# Designing an antibody Fv against 4a-hydroxytetrahydrobiopterin dehydratase

Target, 4a-hydroxytetrahydrobiopterin dehydratase: MFVRFIVLLLVSFNQGFAKTCKLSEAELSQALPHLEAAGWALTETGDAIERIFTFSDSNEAFGFMTRCALKAESINHHPKWSNVYNRVAVTLTTHDVGGLSNLDLNMAVFMVELAG

Starting Fv: VH: DVQLQESGPSLVKPSQTLSLTCSVTGDEESLYYLSWIRKFPGNRLEYMGYVSLDGDTGYNPSLKSRISITRDTSKNQYYLDLNSVTTEDTATYYCANSGGTYWGQGTLVTVSA VL: DIVLTQSPATLSVTPGNSVSLSCRASQSVGFRLHWYQQKSHESPRLLIKYANRRASGIPSRFRGRGRGTRFRLSINSVETEDFGMYFCQQVRGPPRTFGGGTKLEIK

Structure prediction before any mutation:
Amino acid sequence: MFVRFIVLLLVSFNQGFAKTCKLSEAELSQALPHLEAAGWALTETGDAIERIFTFSDSNEAFGFMTRCALKAESINHHPKWSNVYNRVAVTLTTHDVGGLSNLDLNMAVFMVELAG
Amino acid sequence: DVQLQESGPSLVKPSQTLSLTCSVTGDEESLYYLSWIRKFPGNRLEYMGYVSLDGDTGYNPSLKSRISITRDTSKNQYYLDLNSVTTEDTATYYCANSGGTYWGQGTLVTVSA
Amino acid sequence: DIVLTQSPATLSVTPGNSVSLSCRASQSVGFRLHWYQQKSHESPRLLIKYANRRASGIPSRFRGRGRGTRFRLSINSVETEDFGMYFCQQVRGPPRTFGGGTKLEIK
């Protein structure tokens, strides 16, 4: 549901996956309920989304990060993140546009799918 | 769910530092940011500032660098230090998460000679 | 700072009637406005987030509307437990700011 909906939103916004496009306030407002249902929230500053992923152990957390790093490299868009034991705290934002972009949503979809 | 609880002195003398602790229990995984808010007599609310899981902070400019918000990662505790208090800092102090869904019960701090 | 002006300051209502509370921002906050309820001796309770989304567990009689600089909170068929203070909060720009509040009291 979340993955399919966000992909449709990106297409609906006429945004290419390879090109960086800042989300308008209307686009963000439309996406945010679905992002929240998938565990993401706007940060205190309002220009990023954040989520903490929790796994059964440190190996699972590291495996998740490794696969996300491969995806991040493939789209040239990298998260701000940290790991403590079985927890991975993730922040997604696009500095070049001063807020959230299609690349942040692309990465958010991938991370949710990978975490299962 | 997450539970937040403020603790600290209820009476502080002018010119001293007000120091409060916010203790977090329950599902700490849901708490990326911790904020402090205060309510003055007369029902005026003021956002004081935040600290993030990464230690990043942002403070209300009105507090003139008197404020410090910190955390202890090993204890799931967050701290508010407000320096050089006056009677105008008399308020009920709350800690809350960024989304506003979890609030402590609040602690009244009176600044009086 | 973004200043939020709430009106009226006090609103008297007979239970069963409906009310609307106003919040006006000094500059656009988009959809980034929350509404809180605070009863005497209680912590604030989140009612509406992001202009029009009810928080978990909030009755459907509470409804938020608006964007940009003008926002309203409606309470249909006010119940006795609804009396208290209501605050809007903008979460667009630092620092986050609150309105001065509207006191909802029994007529």
């Amino acid at each position: 549901m979340f993955v399919r909906f966000i992909v449709l939103l990106l297409v609906s916004f006429n945004q290419g996956f390879a090109k960086t496009c800042k989300l308008s306030e209307a686009e963000l407002s439309q996406a945010l309920p679905h992002l929240e249902a998938a565990g993401w929230a706007l940060t205190e500053t309002g220009d990023a989304i954040e989520r903490i992923f929790t796994f059964s152990d440190s190996n699972e957390a590291f495996g998740f990060m490794t696969r996300c790093a491969l995806k991040a490299e493939s789209i040239n868009h990298h998260p701000k993140w940290s790991n403590v034991y079985n927890r991975v705290a993730v922040t997604l934002t696009t500095h070049d546009v001063g807020g959230l972009s299609n690349l942040d949503l692309n990465m958010a979809v991938f991370m949710v799918e990978l975490a299962g | 769910d997450v539970q937040l609880q403020e603790s600290g002195p209820s009476l502080v003398k002018p010119s001293q530092t007000l120091s409060l602790t916010c203790s977090v229990t329950g599902d700490e995984e849901s708490l990326y940011y911790l904020s402090w808010i205060r309510k003055f007599p007369g029902n005026r609310l003021e956002y004081m500032g935040y600290v993030s899981l990464d230690g990043d902070t942002g403070y209300n400019p009105s507090l003139k660098s008197r404020i410090s918000i910190t955390r202890d990662t090993s204890k799931n505790q967050y701290y508010l230090d407000l320096n050089s208090v006056t009677t105008e800092d008399t308020a009920t102090y709350y800690c809350a998460n960024s989304g506003g869904t979890y609030w402590g019960q609040g602690t009244l701090v009176t600044v009086s000679a | 700072d973004i200043v939020l002006t709430q009106s009226p300051a006090t609103l008297s209502v007979t239970p069963g009637n409906s009310v609307s509370l106003s919040c006006r921002a000094s500059q656009s906050v988009g959809f980034r406005l929350h509404w809180y309820q605070q009863k005497s001796h209680e912590s604030p309770r989140l009612l509406i987030k992001y202009a029009n989304r009810r928080a978990s567990g909030i009755p459907s009689r509470f409804r938020g509307r608006g964007r940009g600089t003008r926002f309203r909170l409606s309470i249909n068929s006010v119940e006795t437990e609804d009396f208290g203070m209501y605050f809007c909060q903008q979460v667009r720009g630092p620092p986050r700011t609150f309105g001065g509040g509207t006191k909802l009291e029994i007529k």

The site has three parts. A helical stretch of the target from E25 to E36 faces VL. A strand surface that includes target E50, I52, T54, K80 and T91 faces VH. Between them lies the target loop from L42 to G46, whose E44 is met by VH S35, Y47, Y50 and S98 and by VL R96.

Binder residues carry a VH or VL label, and numbering runs sequentially along each chain rather than following an antibody scheme. All structures and binding effects here are computed, and none has been measured.

## Trial 1: VH E29D and VL V91T

This variant is predicted to lose affinity for the target. VH E29, in CDR-H1, lies against target T54 and hydrogen-bonds to it, while VL V91, in CDR-L3, has no steady contact. The variant cannot be placed reliably on the target, so we cannot tell whether the shorter acid or the more polar threonine is responsible. The starting design stays.

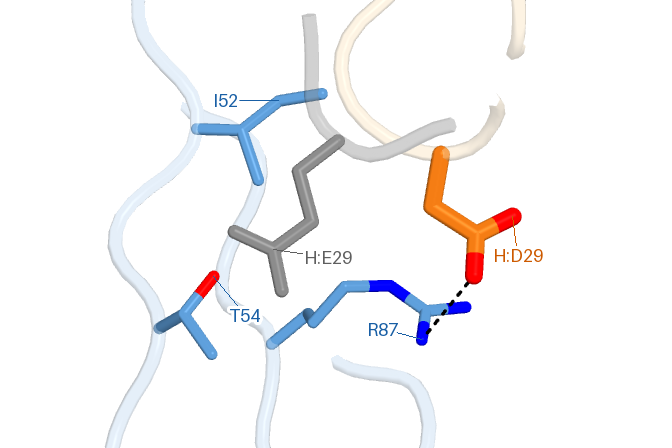
VH E29D near target I52, T54 and R87, with the old side chain in gray, the new one in orange and target residues in blue. These views use one predicted model apiece and draw its polar contacts as dashes; the text goes by what most predictions agree on, which may be fewer bonds.

## Trial 2: VH S98V, VL G30R and VL R92P

Swapped into the best design so far, these mutations severely impair predicted binding. Valine cannot make the hydrogen bond from VH S98, in CDR-H3, to target E44. VL G30 has only a glancing contact with target E25, as does VL R92 with target E25 and T45, but replacing glycine or adding proline can reshape a loop. No dependable binding geometry emerges to separate these possibilities, and all three mutations are dropped.

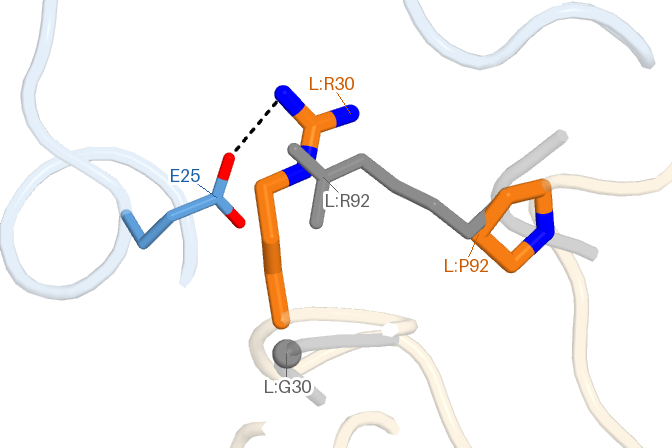
VL G30R and R92P beside target E25.

## Trial 3: VH E29D and VH L34I

This variant shows essentially unchanged binding in the prediction. VH D29 gives up target T54 for a salt bridge with target R87. VH 34, also in CDR-H1, has no steady contact as either residue, and the bond from VH S98 to target E44 disappears. Since aspartate is tolerated here, VL V91T becomes the likelier cause of the loss in trial 1. The starting design stays.

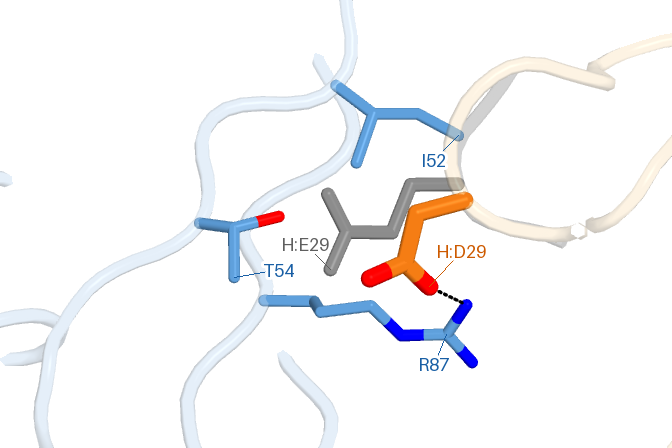
VH E29D among target I52, T54 and R87.

## Trial 4: VH Y33R, VH D54I and VL Y50R

This variant's predicted affinity falls sharply. VH Y33 normally rests against target T43, E44 and E50, VH D54 forms a salt bridge with target K80, and VL Y50 covers target L32 and L42. Arginine is a poor substitute for a ring over leucines, and isoleucine cannot pair with a charge. These are plausible costs, but the variant's placement is too uncertain to assign blame. None is kept.

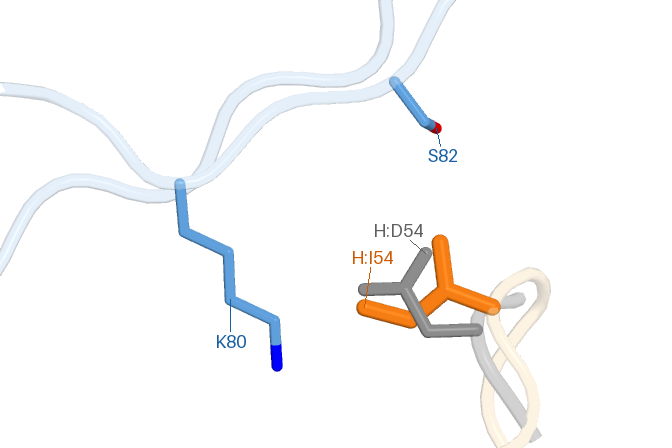
VH D54I near target K80 and S82, with the variant laid onto the earlier design's pose.

## Trial 5: VH E29Q

The VH E29Q variant is expected to keep about the same affinity. Glutamine retains the length of glutamate without its charge, and it finds no steady partner. The original contact with target T54 therefore seems to contribute little. The starting design stays.

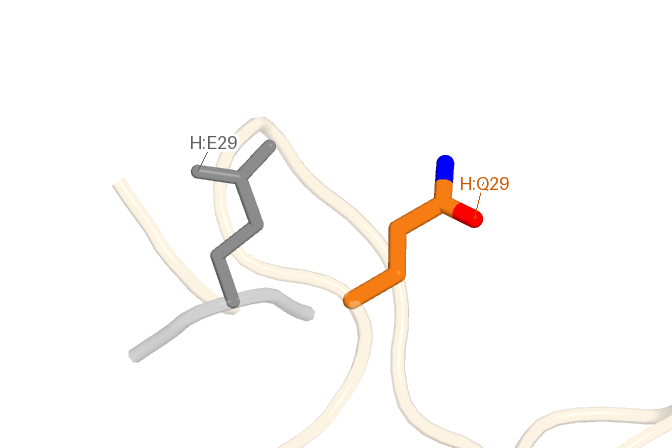
VH E29Q, with the old binder laid onto the new pose and no target residue close enough to draw.

## Trial 6: VH E28D, VH Y50F and VH S98T

Together, these mutations greatly weaken modelled binding. VH E28 only grazes target R87, but the other two positions meet target E44: VH Y50 with its ring and VH S98 with a hydrogen bond. Removing a hydroxyl from one and adding a methyl to the other may disturb a close fit, although the variant yields no trustworthy complex to confirm it. All three are discarded.

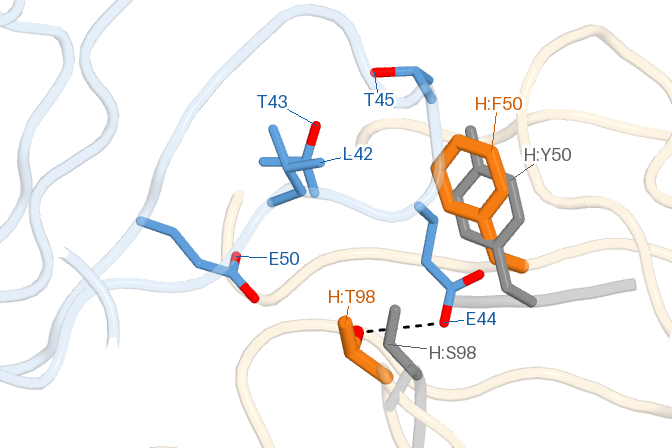
VH Y50F and S98T near target L42, T43, E44, T45 and E50.

## Trial 7: VH E28Y, VH E29D and VH D54F

This variant shows better predicted binding. In CDR-H2, VH F54 trades the salt bridge to target K80 for contact across target K80, W81, S82 and A89. A ring can cover such a strand surface, including the hydrocarbon part of lysine, and may gain more than an exposed charge pair provides.

VH D29 now lies against target R87 and forms a salt bridge with it. VH Y28 has no steady contact, and VH Y32 loses its hydrogen bond to target T91. Phenylalanine is the likeliest contributor, though this trial does not isolate it. All three mutations enter the best design so far.

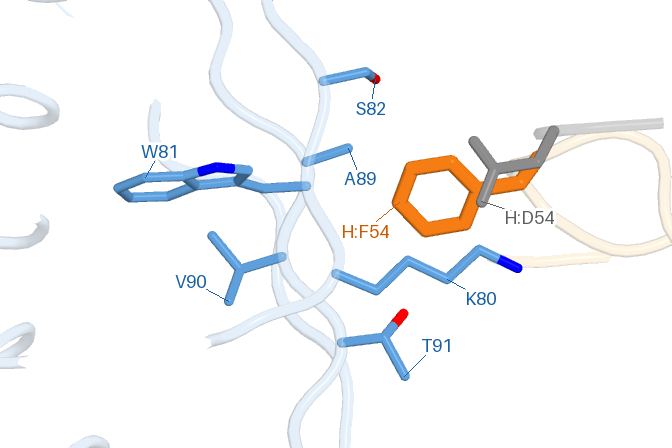
VH D54F beside target K80, W81, S82, A89, V90 and T91.

## Trial 8: VH F54K

The VH F54K variant's computed affinity decreases. Lysine hydrogen-bonds to target T91 but loses the ring's broad coverage. The salt bridge from VH D56 to target K80 also goes, perhaps because a second positive charge now sits nearby. This supports the value of the ring, and VH F54 stays.

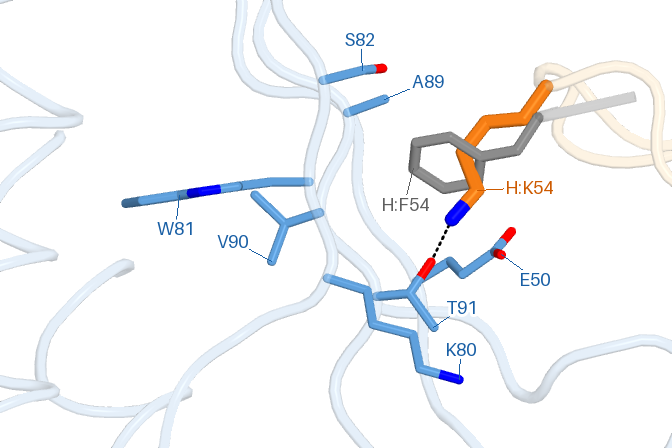
VH F54K near target E50, K80, W81, S82, A89 and T91.

## Trial 9: VL G30S

The VL G30S variant is predicted to gain affinity. Glycine at this CDR-L1 position has no steady contact, whereas serine sits against target E25 and hydrogen-bonds to it. A small hydroxyl suits a nearby carboxylate, adding a donor with little risk of crowding. Elsewhere, VH Y32 touches target A89 and regains its bond to target T91, so the benefit may not be wholly local. The mutation is carried forward.

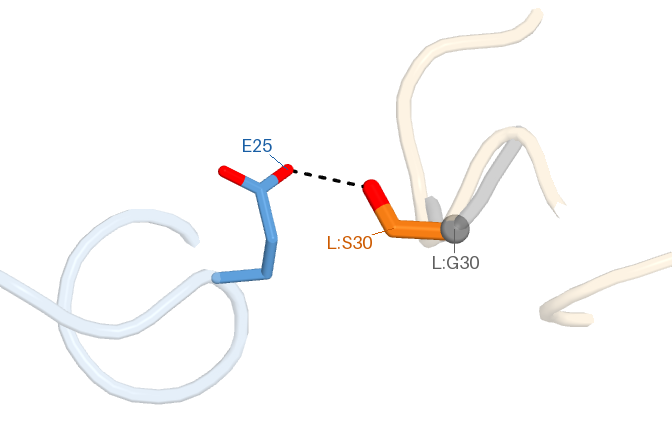
VL G30S beside target E25.

## Trial 10: VH D27Y and VH L53I

Added to the best design so far, this pair leaves predicted binding about the same. VH 27, in CDR-H1, has no steady contact before or after. At VH 53, in CDR-H2, isoleucine only brushes target A89, as leucine does, so rearranging the same atoms apparently adds no useful reach. Neither mutation is kept.

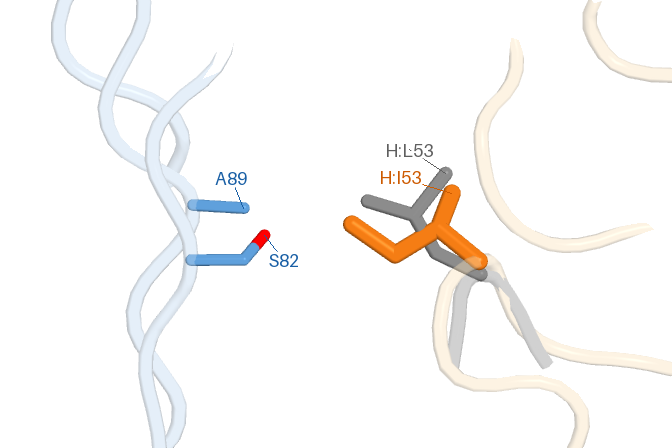
VH L53I near target S82 and A89.

## Trial 11: VL F31N

The VL F31N variant shows far poorer binding in the model. The phenylalanine, in CDR-L1, lies along the target helix at E25, L28, S29 and L32. Asparagine is smaller and polar, and the variant no longer settles into a convincing complex. Because this is a lone mutation, it is good evidence that the ring anchors VL, probably by burying the target leucines. VL F31 stays.

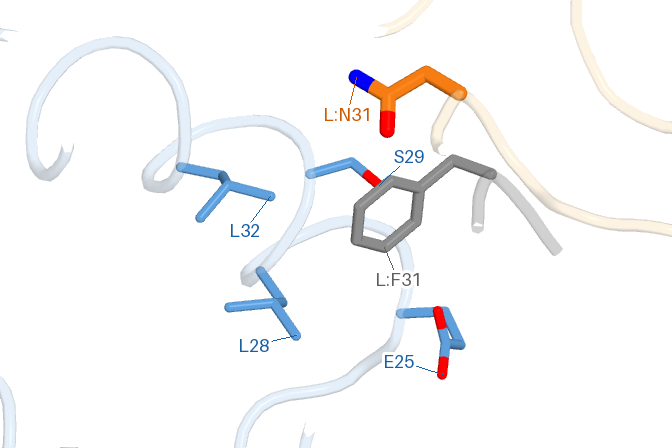
VL F31N near target E25, L28, S29 and L32.

## Trial 12: VH L53Y and VH G100H

This variant's predicted affinity increases. VH Y53 reaches across target I52 and A89, a nonpolar patch that leucine hardly touches. In CDR-H3, VH H100 hydrogen-bonds to target E44, where glycine had no steady contact.

VH F54 also picks up contact with target A89. Meanwhile, VH S98 loses its bond to target E44, VH Y32 leaves target A89, and VH D29 keeps only its salt bridge to target R87. Either mutation could explain the net gain, and both join the best design so far.

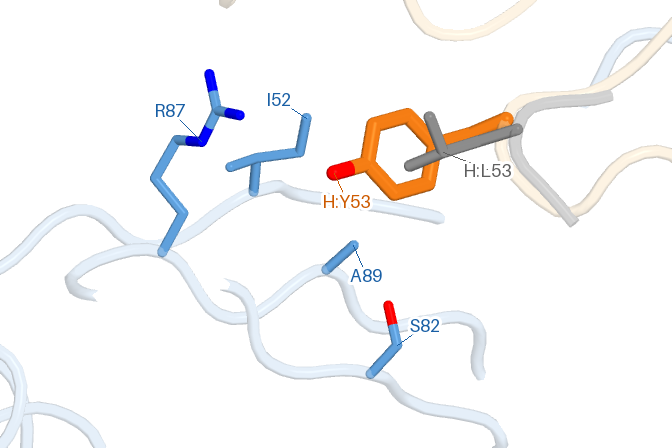
VH L53Y among target I52, S82, R87 and A89.

## Trial 13: VH Y32H and VL F31E

This variant is expected to lose much of its affinity. VL E31 merely skims target S29, abandoning the ring's hold on target E25 and L28, and it brings a negative charge toward an acidic helix. In CDR-H1, VH 32 shifts from target E50 and I52 to target A41, R51 and the backbone of G39.

VH Y33, Y50 and H100 also lose contacts with target E50, T45 and E44, respectively, suggesting a wider displacement. Trial 11 makes the missing phenylalanine the main suspect, without clearing the histidine. Both mutations are dropped.

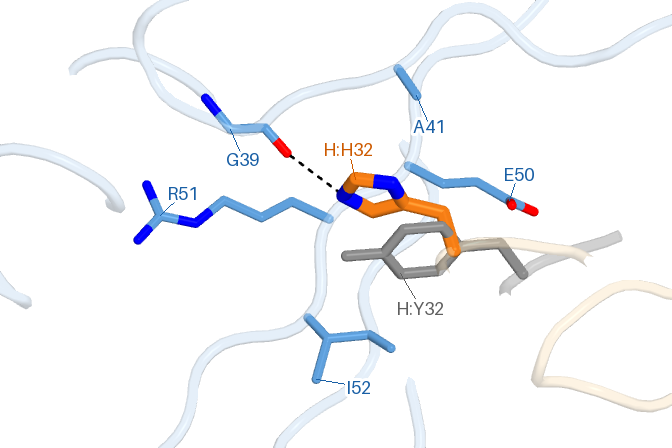
VH Y32H near target G39, A41, E50, R51 and I52.

## Trial 14: VH Y32P

Swapped into the best design so far, VH Y32P makes little difference to predicted binding. Proline still touches target E50 but no longer reaches target I52. An aromatic ring thus seems dispensable here, perhaps because VH Y53 also covers that isoleucine. VH Y32 is retained.

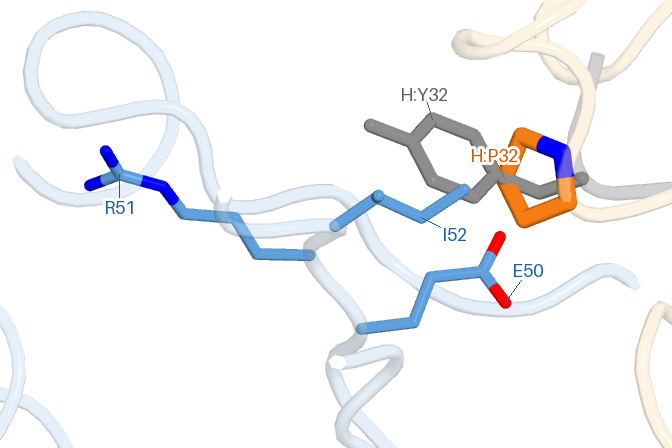
VH Y32P near target E50, R51 and I52.

## Trial 15: VH Y32P, VH S52D and VH G99S

This variant shows about the same computed binding. VH P32 now touches target I52 instead of E50. VH 52, in CDR-H2, has no steady contact as either residue, and VH S99, in CDR-H3, loses the glycine's faint contact with target E44. The new polar groups find no steady partners on the target, and none of the mutations is kept.

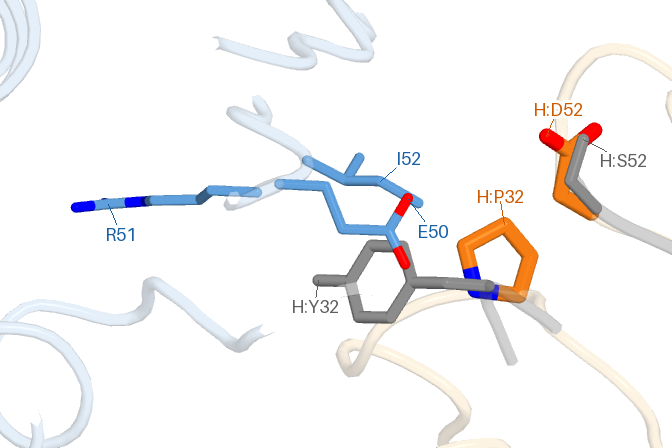
VH Y32P and S52D, with target E50, R51 and I52.

## What this target wants from a binder

The best design overall comes from trial 12 and is predicted to bind far better than the start, with a confidently modelled interface. It carries VH E28Y, E29D, L53Y, D54F and G100H, together with VL G30S.

Final Fv: VH: DVQLQESGPSLVKPSQTLSLTCSVTGDYDSLYYLSWIRKFPGNRLEYMGYVSYFGDTGYNPSLKSRISITRDTSKNQYYLDLNSVTTEDTATYYCANSGHTYWGQGTLVTVSA VL: DIVLTQSPATLSVTPGNSVSLSCRASQSVSFRLHWYQQKSHESPRLLIKYANRRASGIPSRFRGRGRGTRFRLSINSVETEDFGMYFCQQVRGPPRTFGGGTKLEIK

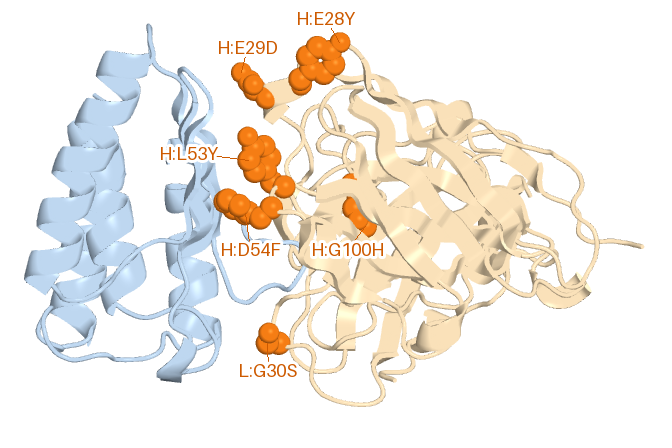
The final complex, with the target in pale blue, the binder in pale orange and side chains that differ from the start as orange spheres.

On the target helix, the predictions favor an aromatic ring at VL 31 and a small hydrogen-bond donor at VL 30 for target E25. Around them, VL R32 pairs with target E25, VL K49 and R53 pair with target E36, and VL Y50 covers target L32 and L42. These surrounding residues are never tested alone.

On the target strands, the predictions favor rings: phenylalanine at VH 54 and, less certainly, tyrosine at VH 53. Acids at VH 29 and 56 meet target R87 and K80, although VH 29 and nearby VH 32 tolerate some substitution.

At target E44, the favored arrangement combines donors and positive charge from VH S35, Y47 and H100 and VL R96, flanked by VH Y33 and Y50. The predictions argue against asparagine or glutamate at VL 31 and lysine at VH 54. They also suggest caution at VH Y33, Y50 and S98, whose replacements appear only in combinations with much weaker predicted binding.